The target was UPF0235 protein CMN55_05465 from Sneathiella, possibly a single domain of it.

Target sequence: MTLPVRRGAAGAFLDIRLTPGAAQNRIEEIFMDGDGRVRLKVKVTAIPEKGKANEALVKLLAKSLKCGKGRIEVAAGKLDRNKTVLVLGDPAETEIDIKKWLETV

Starting nanobody, numbered sequentially along the chain: QVQLVESGGGLVRTGGSLRLSCAASGSSFNIVIAKWYRQAPGLQREWIATIYSQGRVEYASSVEGRFTGSRENEETVYLYLNNLEPEDTAVYYCEVLIFEENRFYWGQGTQVTVSS

Predicted complex (target, then binder):
Amino acid sequence: MTLPVRRGAAGAFLDIRLTPGAAQNRIEEIFMDGDGRVRLKVKVTAIPEKGKANEALVKLLAKSLKCGKGRIEVAAGKLDRNKTVLVLGDPAETEIDIKKWLETV
Amino acid sequence: QVQLVESGGGLVRTGGSLRLSCAASGSSFNIVIAKWYRQAPGLQREWIATIYSQGRVEYASSVEGRFTGSRENEETVYLYLNNLEPEDTAVYYCEVLIFEENRFYWGQGTQVTVSS
């Protein structure tokens, strides 16, 4: 299965399906969406108001990746359940790191 | 195609203020990260601010407290220049990461001239 990560100009992009208002914060499985794009399912307890869900997503990813929250930007889909996150860093190294991380989640 | 347009430069007296803008043309282009630089004649280009996707701004120490970066929307960012001094005279550039293109683009630059 294709991974939901690709090299970007300032790091690596990670494609996300975010479910806010869930029972717990959890990084779940990779799936193929109806648009043919592969995404990582992520659940957060935060409600989808005033950017709270995006903040919770960034926090959860930073904790799991063991990196600072300042490395993680919501690059697209700020108001959409389908989001793209940019993890800042060297593009090649960051892409590899995320691929390895996806094997552990 | 994406075109970046800086504007808002001009001639201003010492102590004056200007608002620079950097806009991506063509609509539906998202600026992920915007960086402001300046270059005075004969000097190297100097980084002055970075505006992140969530609105956080980092500043070079040379301008912190006098300049303010902000994001208008996904397609436009501003740089407010306050308490300008003659040494702030430079061409000001924006460099932006456009999500849809996955590329950095430079604007053409806008001249700021501060007179005594």

Every structure and binding outcome here came from computer prediction rather than measurement.

The first mutant carried V32->N in the binder's CDR1, and predicted binding was far weaker. V32 had rested against the target's A75, whereas the mutant had no reliable pose. A polar amide was probably a poor partner for alanine's methyl group. The starting design remained the parent.

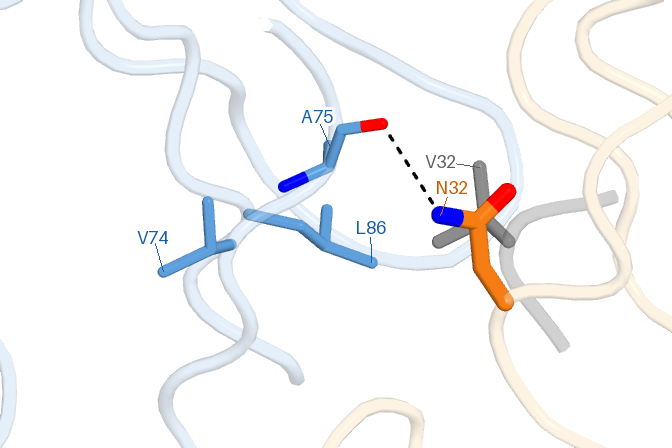
V32->N near target V74, A75 and L86, with the old side chain gray, the new one orange and target residues blue. These views use one predicted model apiece and draw its polar contacts as dashes; the text counts only contacts that most of the models share.

Pairing I33->D in CDR1 with Q54->P in CDR2 gave a mutant that scored far below the parent. I33 had touched target L88 and Q54 had touched target V74, but now the binder could not be placed with confidence. A charge beside leucine or a proline constraining the loop could each have been responsible.

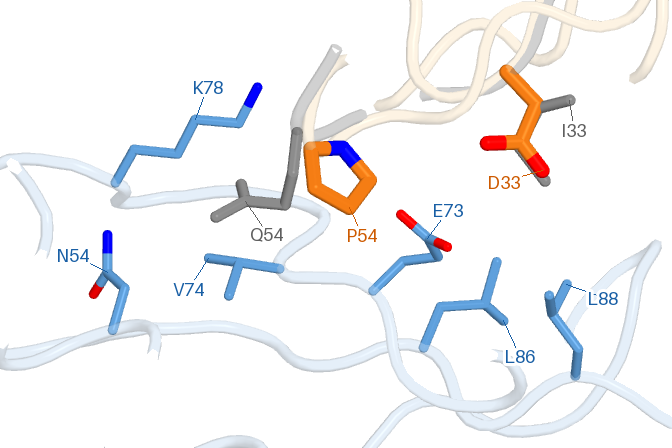
I33->D and Q54->P laid onto the parent's pose, with target E73, V74 and L88.

With F104->Y in CDR3, predicted binding was essentially unchanged. Either ring lay against target A10, and the added hydroxyl found no partner on the target. The parent kept its phenylalanine.

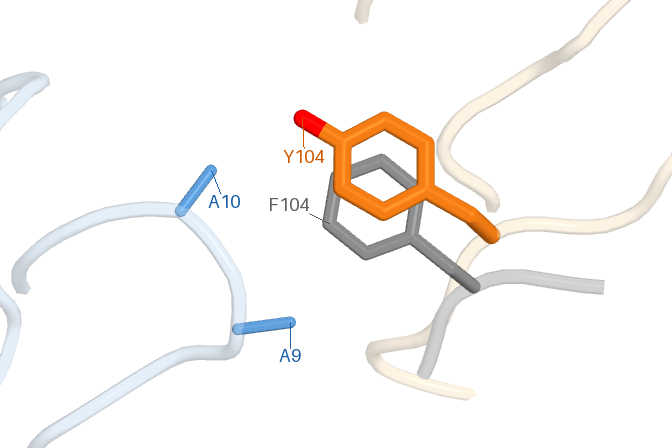
F104->Y beside target A9 and A10.

N102->Y, also in CDR3, weakened predicted binding. The asparagine had sat against target G8 and F13 and hydrogen-bonded to the backbone of A9. Tyrosine kept F13, bonded to A9 through its own backbone and added a hydrogen bond to target R6, but it left G8. Elsewhere, binder E74 stopped packing against target K78. The ring may have been too bulky to settle by the target's loop.

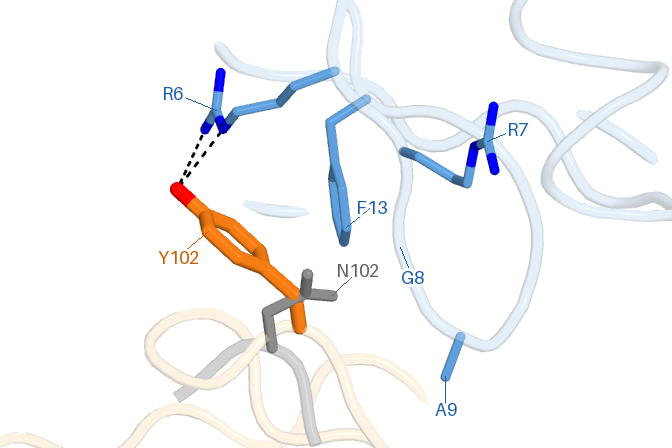
N102->Y with target R6, G8, A9 and F13.

The N102->Q mutant fell far below the parent. It had no dependable pose, so the contacts with target G8, A9 and F13 could not be compared. Glutamine offers the same amide one carbon farther out, which suggested that reach mattered here.

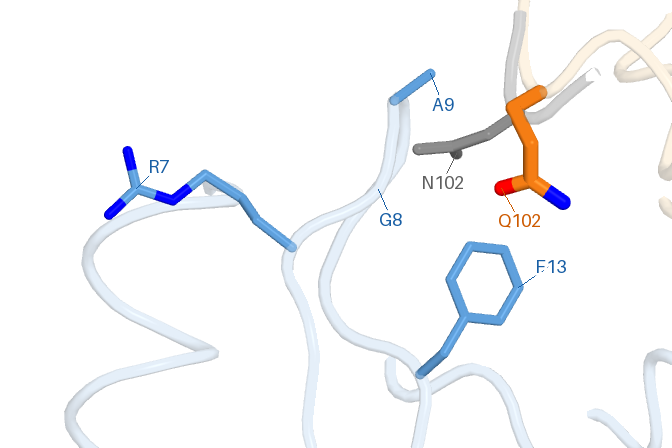
N102->Q with target G8, A9 and F13.

For N102->D, predicted binding was stronger. Aspartate, nearly the same size as asparagine, preserved the contacts with target G8 and F13 and the hydrogen bond to A9's backbone, and it also packed against A9. A short carboxylate is a good acceptor for backbone NH groups, which may explain the fit. This mutant became the parent.

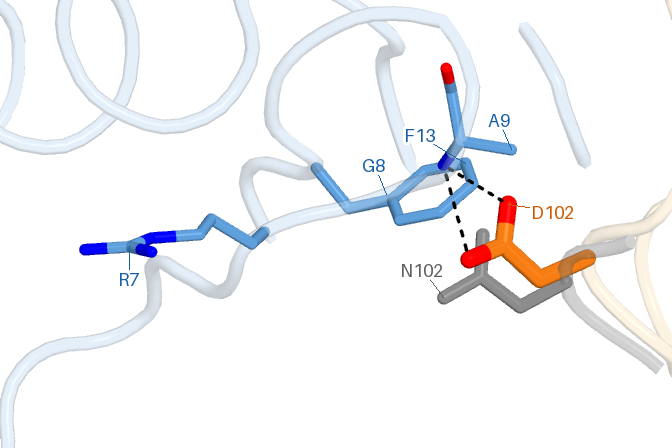
N102->D with target G8, A9 and F13.

F99->L in CDR3 scored below that parent. The phenylalanine had spanned F13, A75, A76 and T84 on the target's strands, and leucine reached only the first three. Being hydrophobic was apparently not enough without the breadth of the ring.

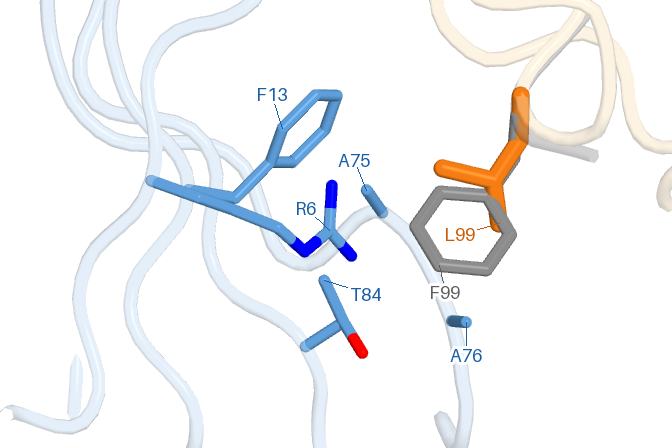
F99->L with target F13, A75, A76 and T84.

D102->E made predicted binding much weaker. Glutamate formed a salt bridge with target R6 and still touched F13, but gave up G8, A9 and the hydrogen bond. As with glutamine, one extra carbon seemed to spoil the fit, and the new ion pair did not compensate.

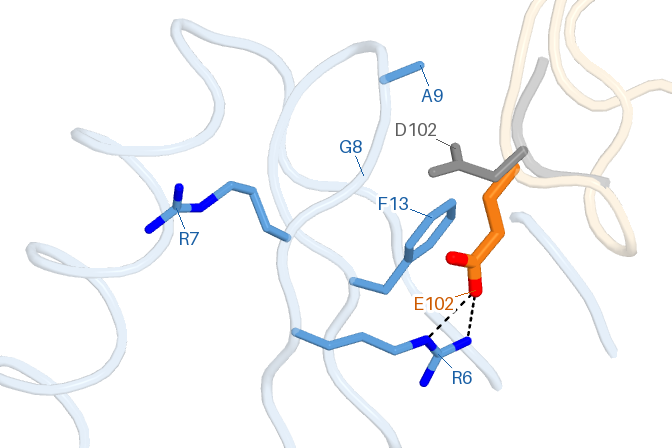
D102->E with target R6, G8, A9 and F13.

In CDR2, Y52->H scored above the parent. Tyrosine had simply leaned on target E73, while histidine both packed against it and formed a hydrogen bond. Binder V32 also gained contact with E73, and binder S53 with target V74. The smaller ring plausibly let the loops sit closer while giving the carboxylate a donor. H52 was carried forward.

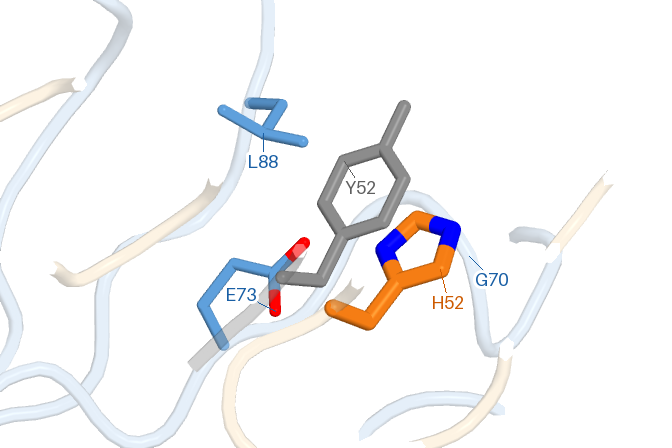
Y52->H with target G70, E73 and L88.

Predicted binding dropped sharply with F99->P. In place of a ring covering target F13, A75, A76 and T84, there was no trustworthy pose at all. Proline likely removed most of that packing and may also have bent CDR3.

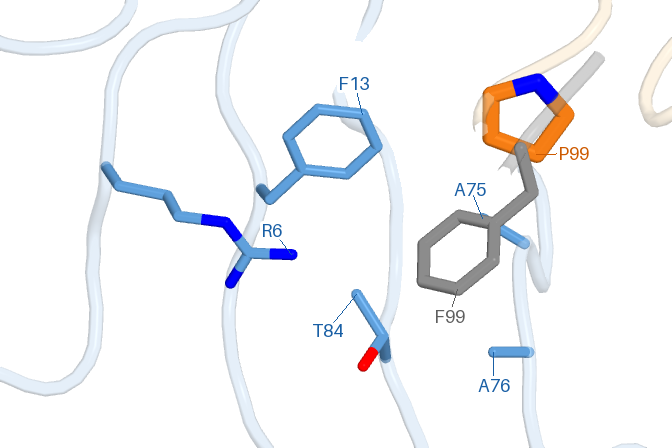
F99->P with target F13, A75, A76 and T84.

F99->M gave weaker predicted binding. Methionine held on to target F13, A75 and T84 but missed A76. Like leucine, it covered only part of the patch, again suggesting that a broad, flat side chain fitted best.

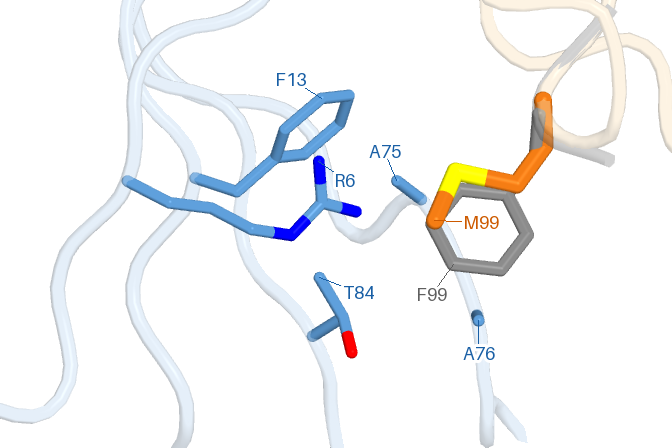
F99->M with target F13, A75, A76 and T84.

A mutant with both S53->Y and Q54->L in CDR2 scored below the parent. Serine had hydrogen-bonded to target E73 and the backbone of V74, and through its own backbone to E73 and K78. Tyrosine packed against V74, A75 and K78 but kept only the backbone bond to E73. Leucine added target N54 and K78 to the existing V74 contact. Binder V32 lost its contact with E73, and binder E74 its packing on K78, while F104 gained target A9. The missing hydrogen bonds were a likely cost, though neither mutation was tested alone.

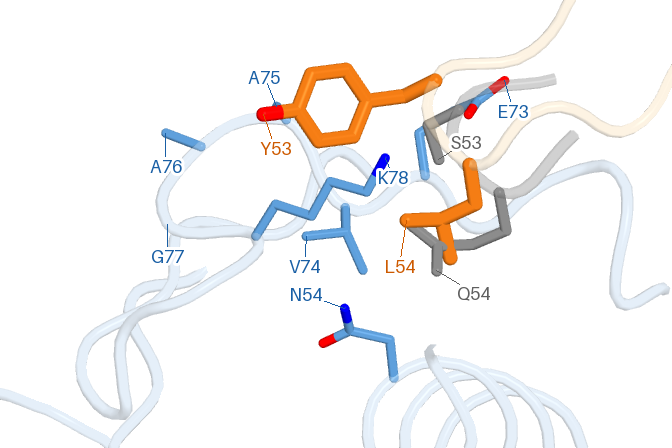
S53->Y and Q54->L with target N54, E73, V74, A75 and K78.

When Q54->D was combined with F99->H, predicted binding was far weaker. Aspartate lost glutamine's contact with target V74 and made no lasting replacement, and binder S53 lost its backbone bond to target K78. Histidine touched target F13, A75 and A76 but not T84. Both mutations brought more polar groups to largely nonpolar surfaces, and their effects could not be separated.

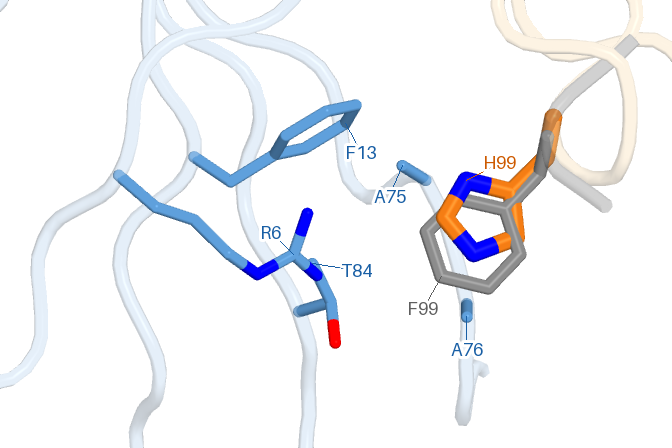
F99->H with target F13, A75, A76 and T84.

S28->N in CDR1 together with Q54->L yielded stronger predicted binding. Position 28 had no steady contact with the target before or after. Where glutamine had touched only V74, leucine lay against target N54, E55, V74 and K78, bridging a helix and the neighbouring strand. That wider packing, with S53 left in place, was the likelier source of the gain, although the pair was not split. Both mutations entered the parent.

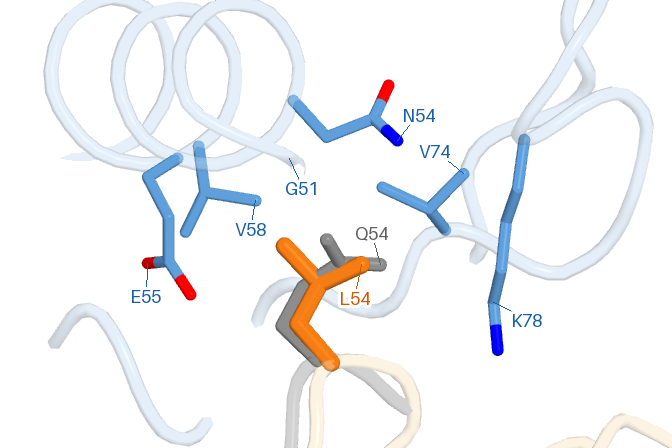
Q54->L with target N54, E55, V74 and K78.

The mutant carrying H52->Y and D102->E scored far below the parent. Tyrosine lost the hydrogen bond to target E73, and binder V32 lost its contact there too. Glutamate again traded target G8 and A9 for a salt bridge with R6. This agreed with the single mutants, in which histidine and aspartate had each been preferred.

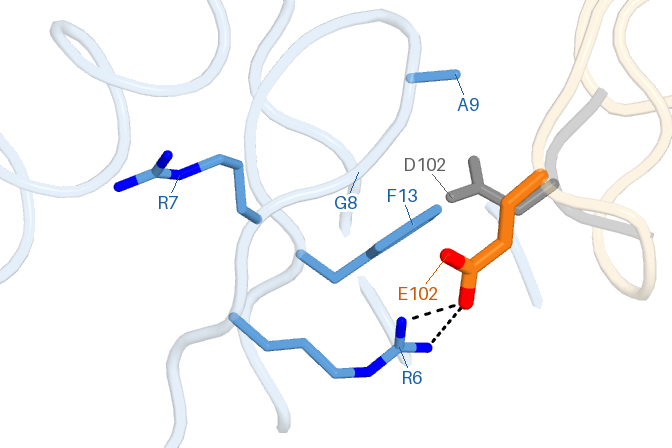
D102->E with target R6, G8, A9 and F13.

L97->Q in CDR3 left predicted binding much weaker. Leucine had only grazed target A10 and L86. Glutamine packed against A9 and A10 and hydrogen-bonded to both backbones, while binder E100 gained a salt bridge with target R6. However, binder D102 lost G8 and A9, including its hydrogen bond. The new interactions seemed to displace a more valuable arrangement at the same loop.

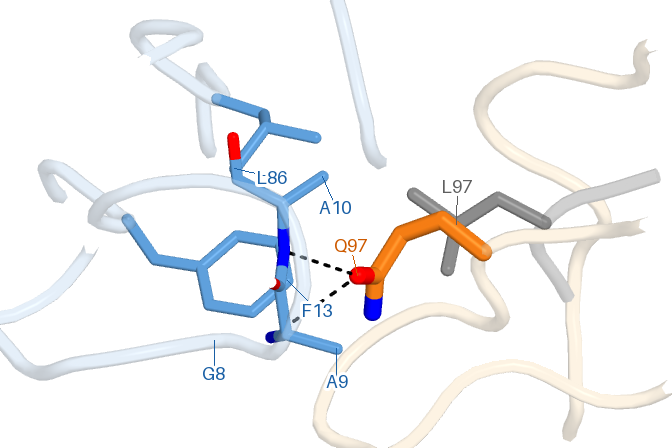
L97->Q with target G8, A9, A10 and L86.

With I33->L in CDR1 and L54->V in CDR2, the mutant scored below the parent. L33 packed against target E73 and L88, which isoleucine had only brushed in the parent. V54 kept target N54, E55 and V74 but exchanged K78 for V58. Losing the lysine may have mattered, but the contacts did not clearly explain the decline or assign it to either mutation.

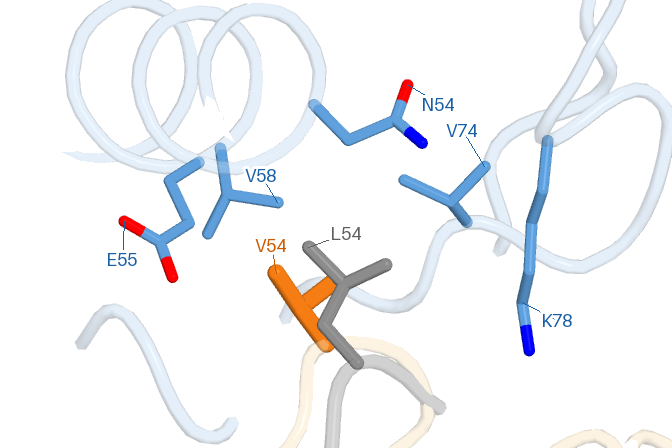
L54->V with target N54, E55, V58, V74 and K78.

The best design overall carried S28->N, Y52->H, Q54->L and N102->D. It scored far above the starting nanobody, and its interface was predicted with confidence.

Final sequence: QVQLVESGGGLVRTGGSLRLSCAASGSNFNIVIAKWYRQAPGLQREWIATIHSLGRVEYASSVEGRFTGSRENEETVYLYLNNLEPEDTAVYYCEVLIFEEDRFYWGQGTQVTVSS

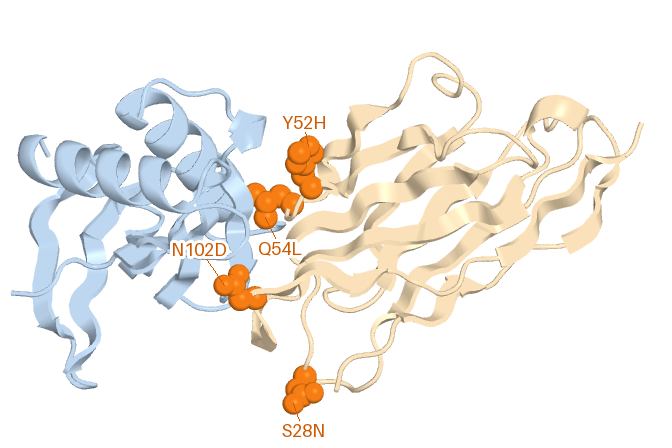
The final complex, with the target pale blue, the binder pale orange and the side chains that differ from the start as orange spheres.

Taken together, the predictions favored a binder that gripped two neighbouring parts of this target. Along target E73 to K78, they favored nonpolar valine at binder position 32, a compact hydrogen-bonding histidine at 52 and, on evidence from paired mutations, a small serine at 53 and leucine at 54. Framework E74 supplied a salt bridge to target K78, although binder R71 placed a like charge nearby. In CDR3, they favored phenylalanine at 99 across target F13, A75, A76 and T84, and a short aspartate at 102 against G8 and A9, with leucine retained at 97. Either phenylalanine or tyrosine served at 104.

The predictions disfavored amides at 32 and 97, smaller or nonaromatic replacements at 99, and anything longer than aspartate or asparagine at 102. New bonds to target R6 never made up for a loosened hold on the G8 and A9 loop.